How do you grip a protein surface where greasy side chains sit among polar and charged ones? A binder has to cover the first kind without stranding the second away from water. That is the problem posed by a largely helical site on this target, called Coil containing protein.

Target sequence: MTPEQKHLEDKLMGVDRNWRGTATNCLYSLESMMRLLDNGVSEYVLKCQVHNMMAWGLGHNAQQAVALAYSMLHNDGTSIPMVRECLVRAISQQKQYIHTLTKED

Starting nanobody: QVQLQESGGGLVQAGGSLRLSCAVSGSISSLLAVDWYRQAPGKQRELVASLLQSGDTLYADSVKGRFTITRDNAKNTVYLQMNSLKPEDTAVYYCHAIKLDRGGGPRVLQYWGQGTQVTVSS

Predicted starting complex, target first:
């Protein structure tokens, strides 16, 4: 089940989960992790930080990019440039996701 | 439980081509990503190519323009087309997949194939 499907289910069931606020917090967390990466923190610190990024507040496409970053950091021989590319993609996808929640009819 | 089975490895001369296959048990469309890693003797394992559920791809710089990752959902198979092969591409190639656990929140699950040897002679 995608985050978009769960959002629709919540809406139909009358559940207010603050989807836009939660998605915005996820974007801030991704941007914070990007700053950590750009400041040269250790691979161990990045591994610890990415561990908790998988949340319902991430849109489906952002989840894919974050899951790939998670996988690389948890496997030997991590390429930091490729992890960074995953985070850039995740941030872009999360901004698009938040935009769809703001434009919701 | 996802199971991955690689095939298509072998010996090829430099400049040649190979196509690796990864057969996926279960529905390939449920996987967030299917990836190829490789490990050369005495080196750490590295991500070579990734195909996300969305259709987006990611490639290591060392293989960009030479390797292409694709999928055939009807056959539950992911392919790695390797062109212009170099001796430096010699490695065991592993299929890898990522899935989210659908329980109490998103949790990353990972699956590995057994590997297939690719040897590029000069």
């Amino acid at each position: 089940m995608t985050p978009e499907q769960k959002h629709l289910e919540d809406k139909l069931m009358g559940v207010d989960r603050n989807w836009r606020g939660t998605a915005t917090n996820c974007l801030y967390s991704l941007e914070s992790m990007m700053r950590l990466l750009d400041n040269g923190v250790s691979e161990y610190v990045l591994k610890c930080q990415v561990h908790n990024m998988m949340a319902w507040g991430l849109g489906h496409n952002a989840q894919q990019a974050v899951a790939l970053a998670y996988s690389m950091l948890h496997n030997d021989g991590t390429s930091i440039p490729m992890v960074r590319e995953c985070l850039v993609r995740a941030i872009s996808q999360q901004k698009q996701y938040i935009h769809t929640l703001t434009k919701e009819d | 439980q996802v199971q991955l089975q690689e095939s298509g490895g072998g010996l090829v001369q430099a400049g040649g081509s190979l196509r690796l296959s990864c057969a996926v048990s279960g529905s390939i469309s449920s996987l967030l990503a299917v990836d190829w890693y490789r490990q050369a003797p005495g080196k750490q394992r590295e991500l070579v190519a990734s195909l996300l559920q969305s259709g987006d791809t990611l490639y290591a710089d060392s293989v960009k323009g030479r390797f292409t990752i694709t999928r055939d959902n009807a056959k539950n198979t992911v392919y790695l087309q390797m062109n212009s092969l170099k001796p430096e591409d010699t490695a065991v190639y592993y299929c890898h997949a990522i899935k989210l656990d659908r329980g109490g929140g998103p949790r990353v699950l990972q699956y590995w194939g057994q590997g297939t040897q690719v040897t590029v002679s000069s």

Numbering runs sequentially along each chain, without an antibody scheme. All structures and binding outcomes here come from computational prediction, and none is measured. Each round mutates the incumbent, the best design so far.

## Round 1: positions 53 and 58

What do Q53L and L58D do? In the binder's CDR2 loop, Q53 hydrogen-bonds to target H60 and Q64, while L58 rests against target M82, E85 and R89.

Predicted affinity is far lower, and no reliable pose emerges. Losing a polar side chain could hurt, as could placing a negative charge beside target E85.

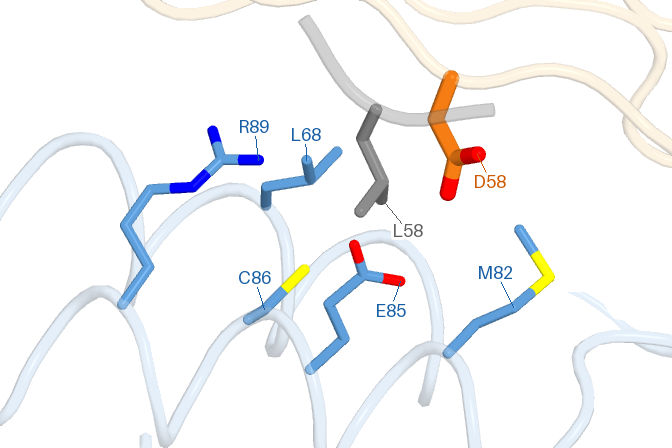
L58D near target M82, E85 and R89, with the old side chain gray, the new one orange and target residues blue. Dashes in these pictures mark polar contacts in a single prediction; only those that persist from model to model count as bonds in the text.

## Round 2: positions 52 and 110

How do L52I and Q110R fare? Binder L52 touches target Q64, and Q110 in CDR3 hydrogen-bonds to target S71 and N75.

The pair underperforms badly in silico, leaving the pose uncertain. Arginine may be too long for glutamine's partners, though isoleucine could also be responsible.

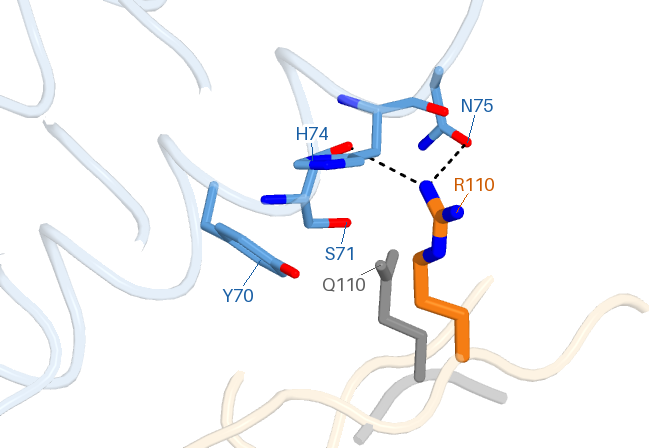
Q110R beside target Y70, S71, H74 and N75.

## Round 3: positions 52 and 57

What if L52I comes with T57A? Binder L52 lies against target Q64, and T57 makes a backbone hydrogen bond with target R89.

This is predicted to diminish binding sharply. I52 shifts to target L68, A57 has no stable contact, and binder S54 loses its bonds to target Q64. Isoleucine branches close to the backbone and may displace the loop, but it is never tested alone.

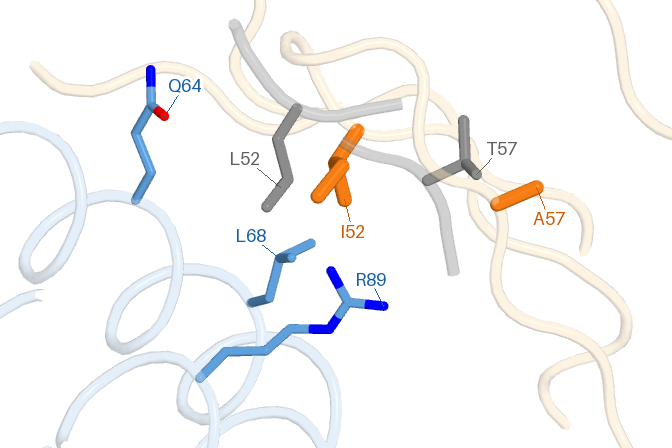
L52I and T57A with target Q64, L68 and R89.

## Round 4: positions 52 and 108

Where do L52M and V108S lead? Binder L52 meets target Q64, while V108 in CDR3 nestles against target M54, A67 and Y70.

Predicted affinity is lower. M52 keeps its contact, but S108 holds nothing steadily, and binder L100 and P106 lose contacts too. Serine is probably too small and polar for this greasy patch.

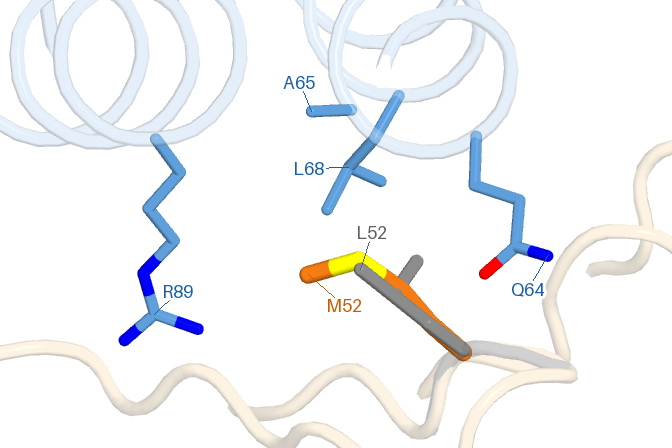
L52M among target Q64, A65, L68 and R89.

## Round 5: positions 32 and 54

What comes of L32D and S54N? Binder L32 in CDR1 leans on target Q64, to which S54 in CDR2 hydrogen-bonds.

The variant outperforms in silico and becomes the incumbent. D32 now hydrogen-bonds to target Q64, N54 touches target N61, and binder L100 moves from target M54 to Q63, Q64 and A67. Aspartate plausibly suits the glutamine's amide, though the two mutations share the credit.

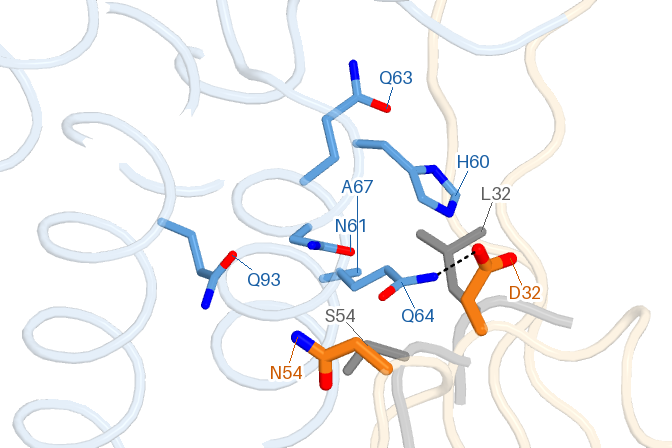
L32D and S54N with target H60, N61, Q63, Q64 and A67.

## Round 6: positions 56 and 100

What happens with D56N and L100E? Binder D56 only grazes target R89 and Q93, whereas L100 lies across target Q63, Q64 and A67.

Predicted affinity falls steeply, and the complex has no dependable pose. Glutamate is the likelier cause, since it puts a charge where leucine was packed.

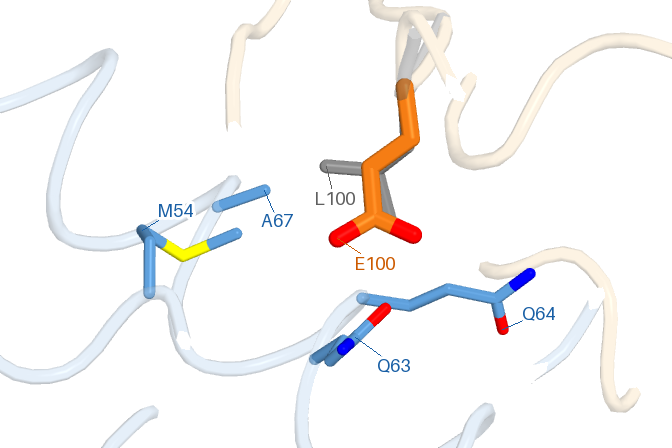
L100E laid onto the earlier design's pose, near target M54, Q63, Q64 and A67.

## Round 7: positions 50 and 54

How does the site respond to S50R and N54D? Binder S50 touches target L68, and N54 touches target N61.

Together they are predicted to diminish binding greatly. R50 hydrogen-bonds to the backbone of target L68 and D54 forms a salt bridge with target R89, but binder Q53, T57 and L58 each lose a contact. Burying arginine's charge beside a leucine may cost more than the new bonds return.

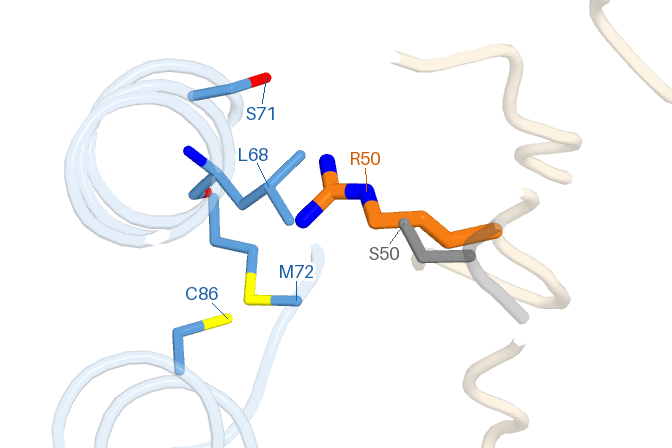
S50R among target L68, S71, M72 and C86.

## Round 8: positions 54 and 102

What about N54S with R102Y? Binder N54 contacts target N61, while R102 in CDR3 rests on target W56 and hydrogen-bonds to H60 and Q63.

Predicted affinity is essentially unchanged, so the incumbent stays. Y102 spreads onto target M1, T2 and P3, but S54 has no lasting contact, and binder Q53 and Q110 each lose a hydrogen bond. Gains and losses may cancel.

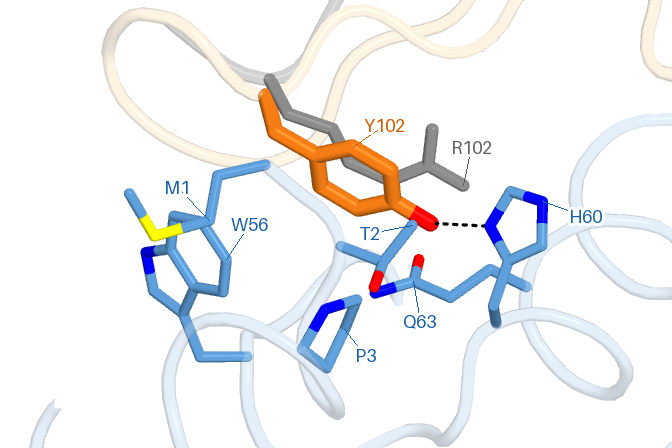
R102Y with target M1, T2, P3, W56, H60 and Q63.

## Round 9: positions 53 and 98

What follows from Q53E and I98R? Binder Q53 hydrogen-bonds to target H60 and Q64, and I98 in CDR3 covers target A67, L68 and S71.

This design underperforms in silico. E53 keeps only the bond to target H60, and R98 loses target S71. A charge probably sits poorly on the nonpolar A67 and L68, although either mutation could contribute.

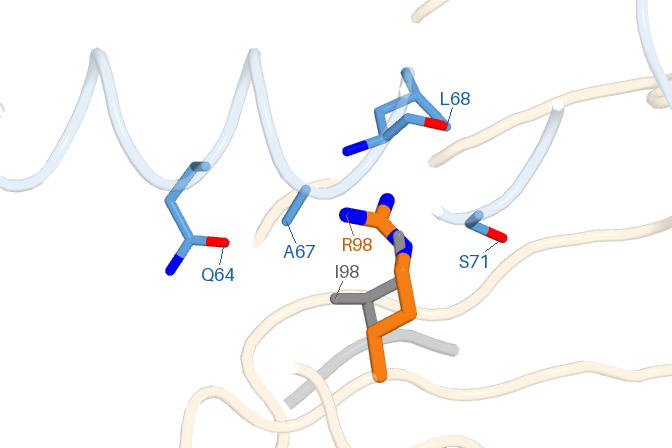
I98R beside target Q64, A67, L68 and S71.

## Round 10: positions 50 and 106

What is the effect of S50Y and P106W? Binder S50 meets target L68, and P106 in CDR3 touches target M54, A55, W56 and Q63.

The variant is about level in silico and is not kept. Y50 extends to target M72 and C86, and W106 adds a backbone hydrogen bond with target H51, while binder I98, L100 and Q110 shed contacts. Tyrosine's fit suggests that bulk alone does not explain round 7.

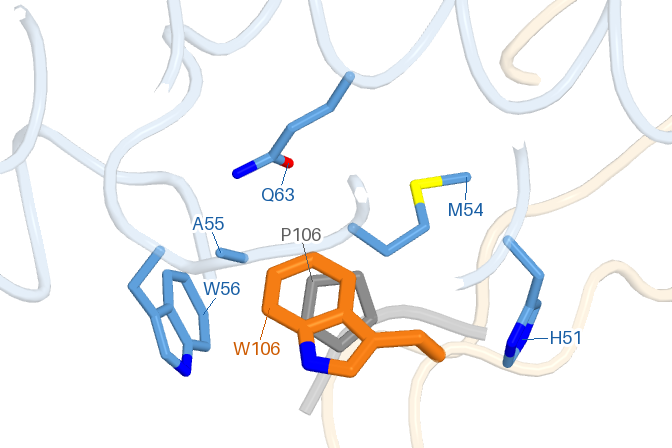
P106W with target H51, M54, A55, W56 and Q63.

## Round 11: positions 32 and 59

How do D32N and Y59K compare with the incumbent? Binder D32 hydrogen-bonds to target Q64, and Y59 in CDR2 just brushes target M82.

The mutations are predicted to diminish binding. N32 hardly reaches target Q64, and K59 only skims target M82 and E85. The lost hydrogen bond may matter, but so may the missing tyrosine.

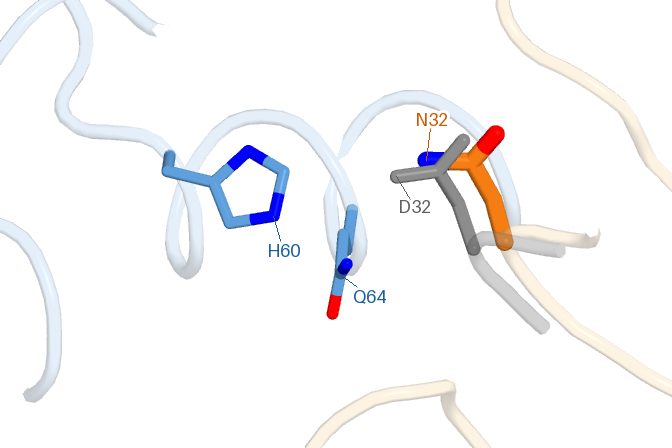
D32N near target H60 and Q64.

## Round 12: positions 32 and 58

What do D32Y and L58M bring? Binder D32 bonds to target Q64, while L58 sits on target M82, E85 and R89.

Predicted affinity holds roughly steady, and the incumbent remains. Y32 hydrogen-bonds to target Q63 and M58 adds target C86, but binder L100 loses its packing. Tyrosine may stand in for aspartate by finding another polar partner.

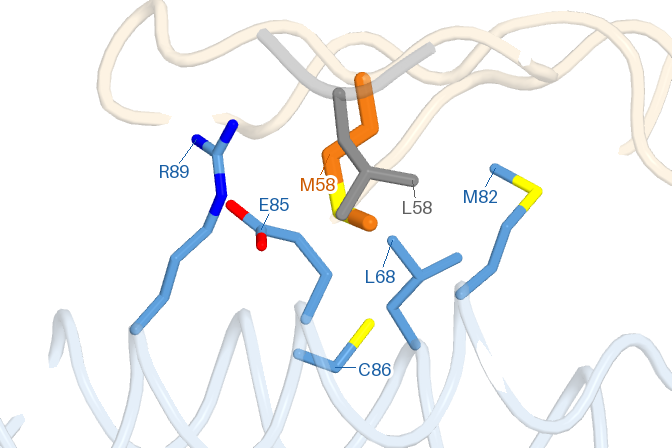
L58M among target L68, M82, E85, C86 and R89.

## Round 13: positions 98 and 106

Where do I98D and P106I leave things? Binder I98 covers target A67, L68 and S71, and P106 lies along target M54, A55, W56 and Q63.

Predicted affinity is much lower. D98 has only a hydrogen bond to target S71, and I106 touches only target A55. Both charges tried at position 98 now appear in losing designs, suggesting that it needs a nonpolar side chain.

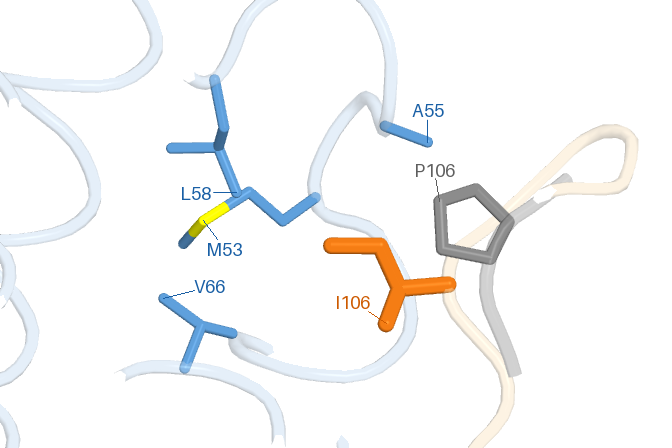
P106I, with the old binder laid onto the new pose, near target M53, A55, L58 and V66.

## Round 14: positions 100 and 108

What results from L100F and V108Y? Binder L100 contacts target Q63, Q64 and A67, and V108 contacts target M54, A67 and Y70.

The pair underperforms by a wide margin in silico. F100 retains only target Q63, and Y108 only target Y70. Both lose target A67, perhaps because rigid rings cannot settle where the smaller aliphatic side chains do.

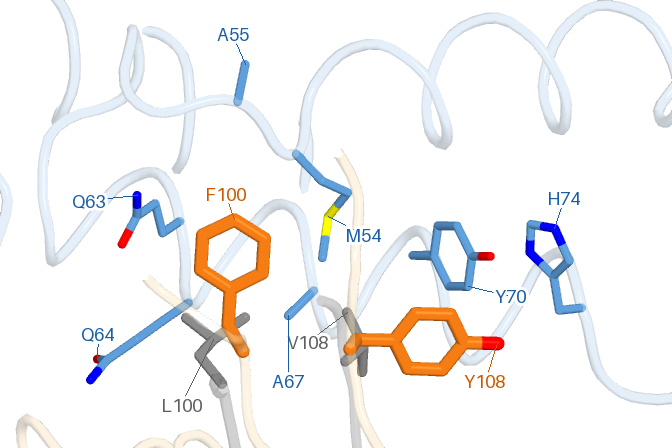
L100F and V108Y with target M54, Q63, Q64, A67 and Y70.

## Round 15: positions 56 and 57

How do D56W and T57Q perform? Binder D56 scarcely reaches target R89 and Q93, while T57 has its backbone hydrogen bond with target R89.

They are predicted to boost binding, and both carry forward. W56 lies against target C86 and R89, binder L52 gains packing on target Q64 and A65, and N54 hydrogen-bonds to target N61. Tryptophan's broad ring plausibly fills underused space. Q57 has no stable contact, so the bond at position 57 looks dispensable, here at least.

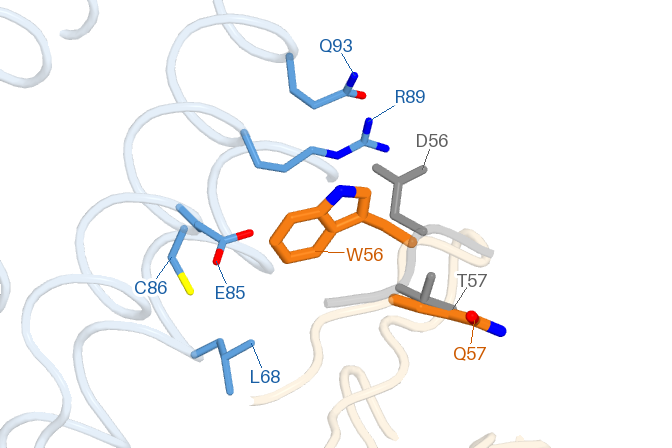
D56W and T57Q with target L68, E85, C86, R89 and Q93.

## Round 16: positions 58 and 59

What changes with L58F and Y59R? Binder L58 now rests on target M82 and E85, and Y59 lightly touches target M82.

Predicted affinity is lower. F58 keeps only target E85, R59 makes no steady contact, and binder A60 also loses target M82. Uncovering that methionine is a possible reason.

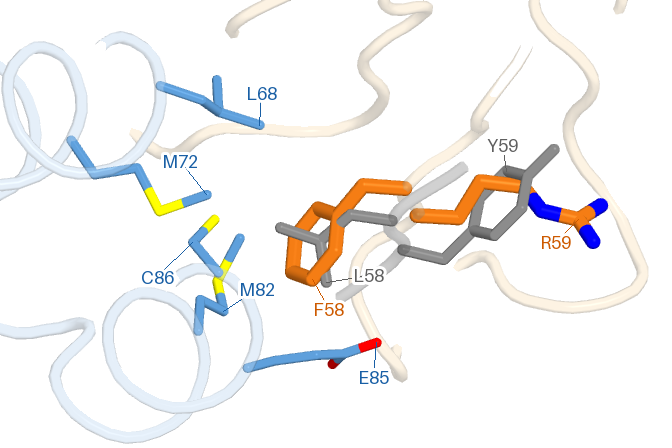
L58F and Y59R near target L68, M72, M82, E85 and C86.

## Round 17: positions 54 and 106

What do N54D and P106L do? Binder N54 hydrogen-bonds to target N61, while P106 has no consistent contact in this incumbent.

The variant outperforms in silico and takes over. D54 still touches target N61 and forms a salt bridge with target R89, while L106 settles on target M54, A55 and Q63. Either could drive the gain. N54D also appears in round 7, so that loss probably reflects S50R or the different surroundings.

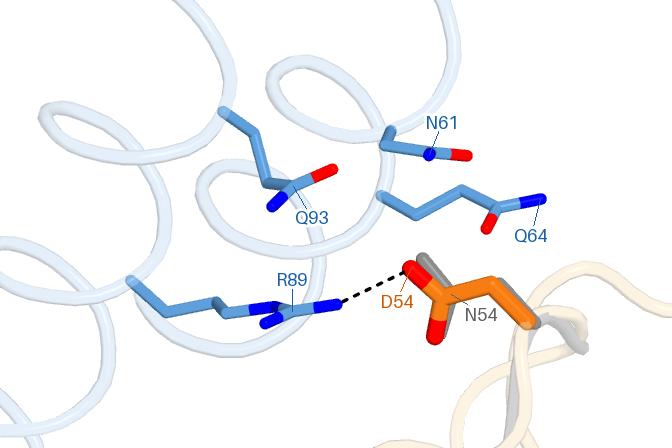
N54D with target N61, Q64, R89 and Q93.

## What this target wants

The round 17 design is the overall best, with a confidently modelled interface and far higher predicted affinity than the start. It carries L32D, S54D, D56W, T57Q and P106L.

Final sequence: QVQLQESGGGLVQAGGSLRLSCAVSGSISSLDAVDWYRQAPGKQRELVASLLQDGWQLYADSVKGRFTITRDNAKNTVYLQMNSLKPEDTAVYYCHAIKLDRGGGLRVLQYWGQGTQVTVSS

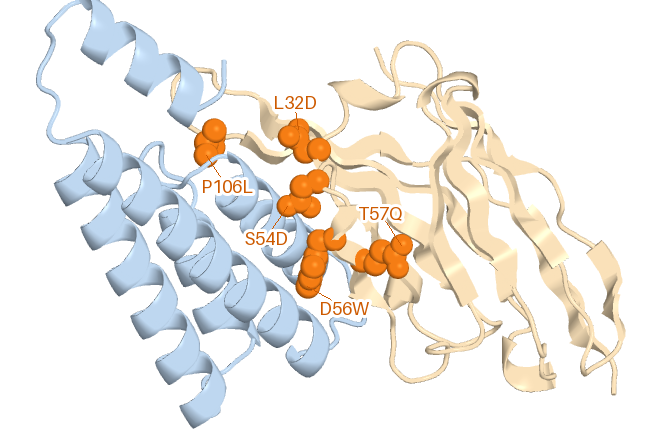
The whole final complex, with the target pale blue, the binder pale orange and side chains that differ from the start as orange spheres.

Because mutations come in pairs, preferences at single positions are inferences. The predictions favor aliphatic side chains at binder I98, L100, L106 and V108, covering target M54, A55, A67 and L68. They also favor leucine at binder 52, leucine or methionine at 58 against target M82, and tryptophan at 56 against target C86 and R89.

Around that packing, they favor matched polar partners: binder D32 and Q53 for target Q64 and H60, D54 for target R89, and Q110 for target S71 and N75. They disfavor charges at binder 50, 58, 98 and 100, aromatic rings at 100 and 108 together, serine at 108, and basic replacements for Y59. Extra contacts alone are no guide, since they often come at the expense of others nearby.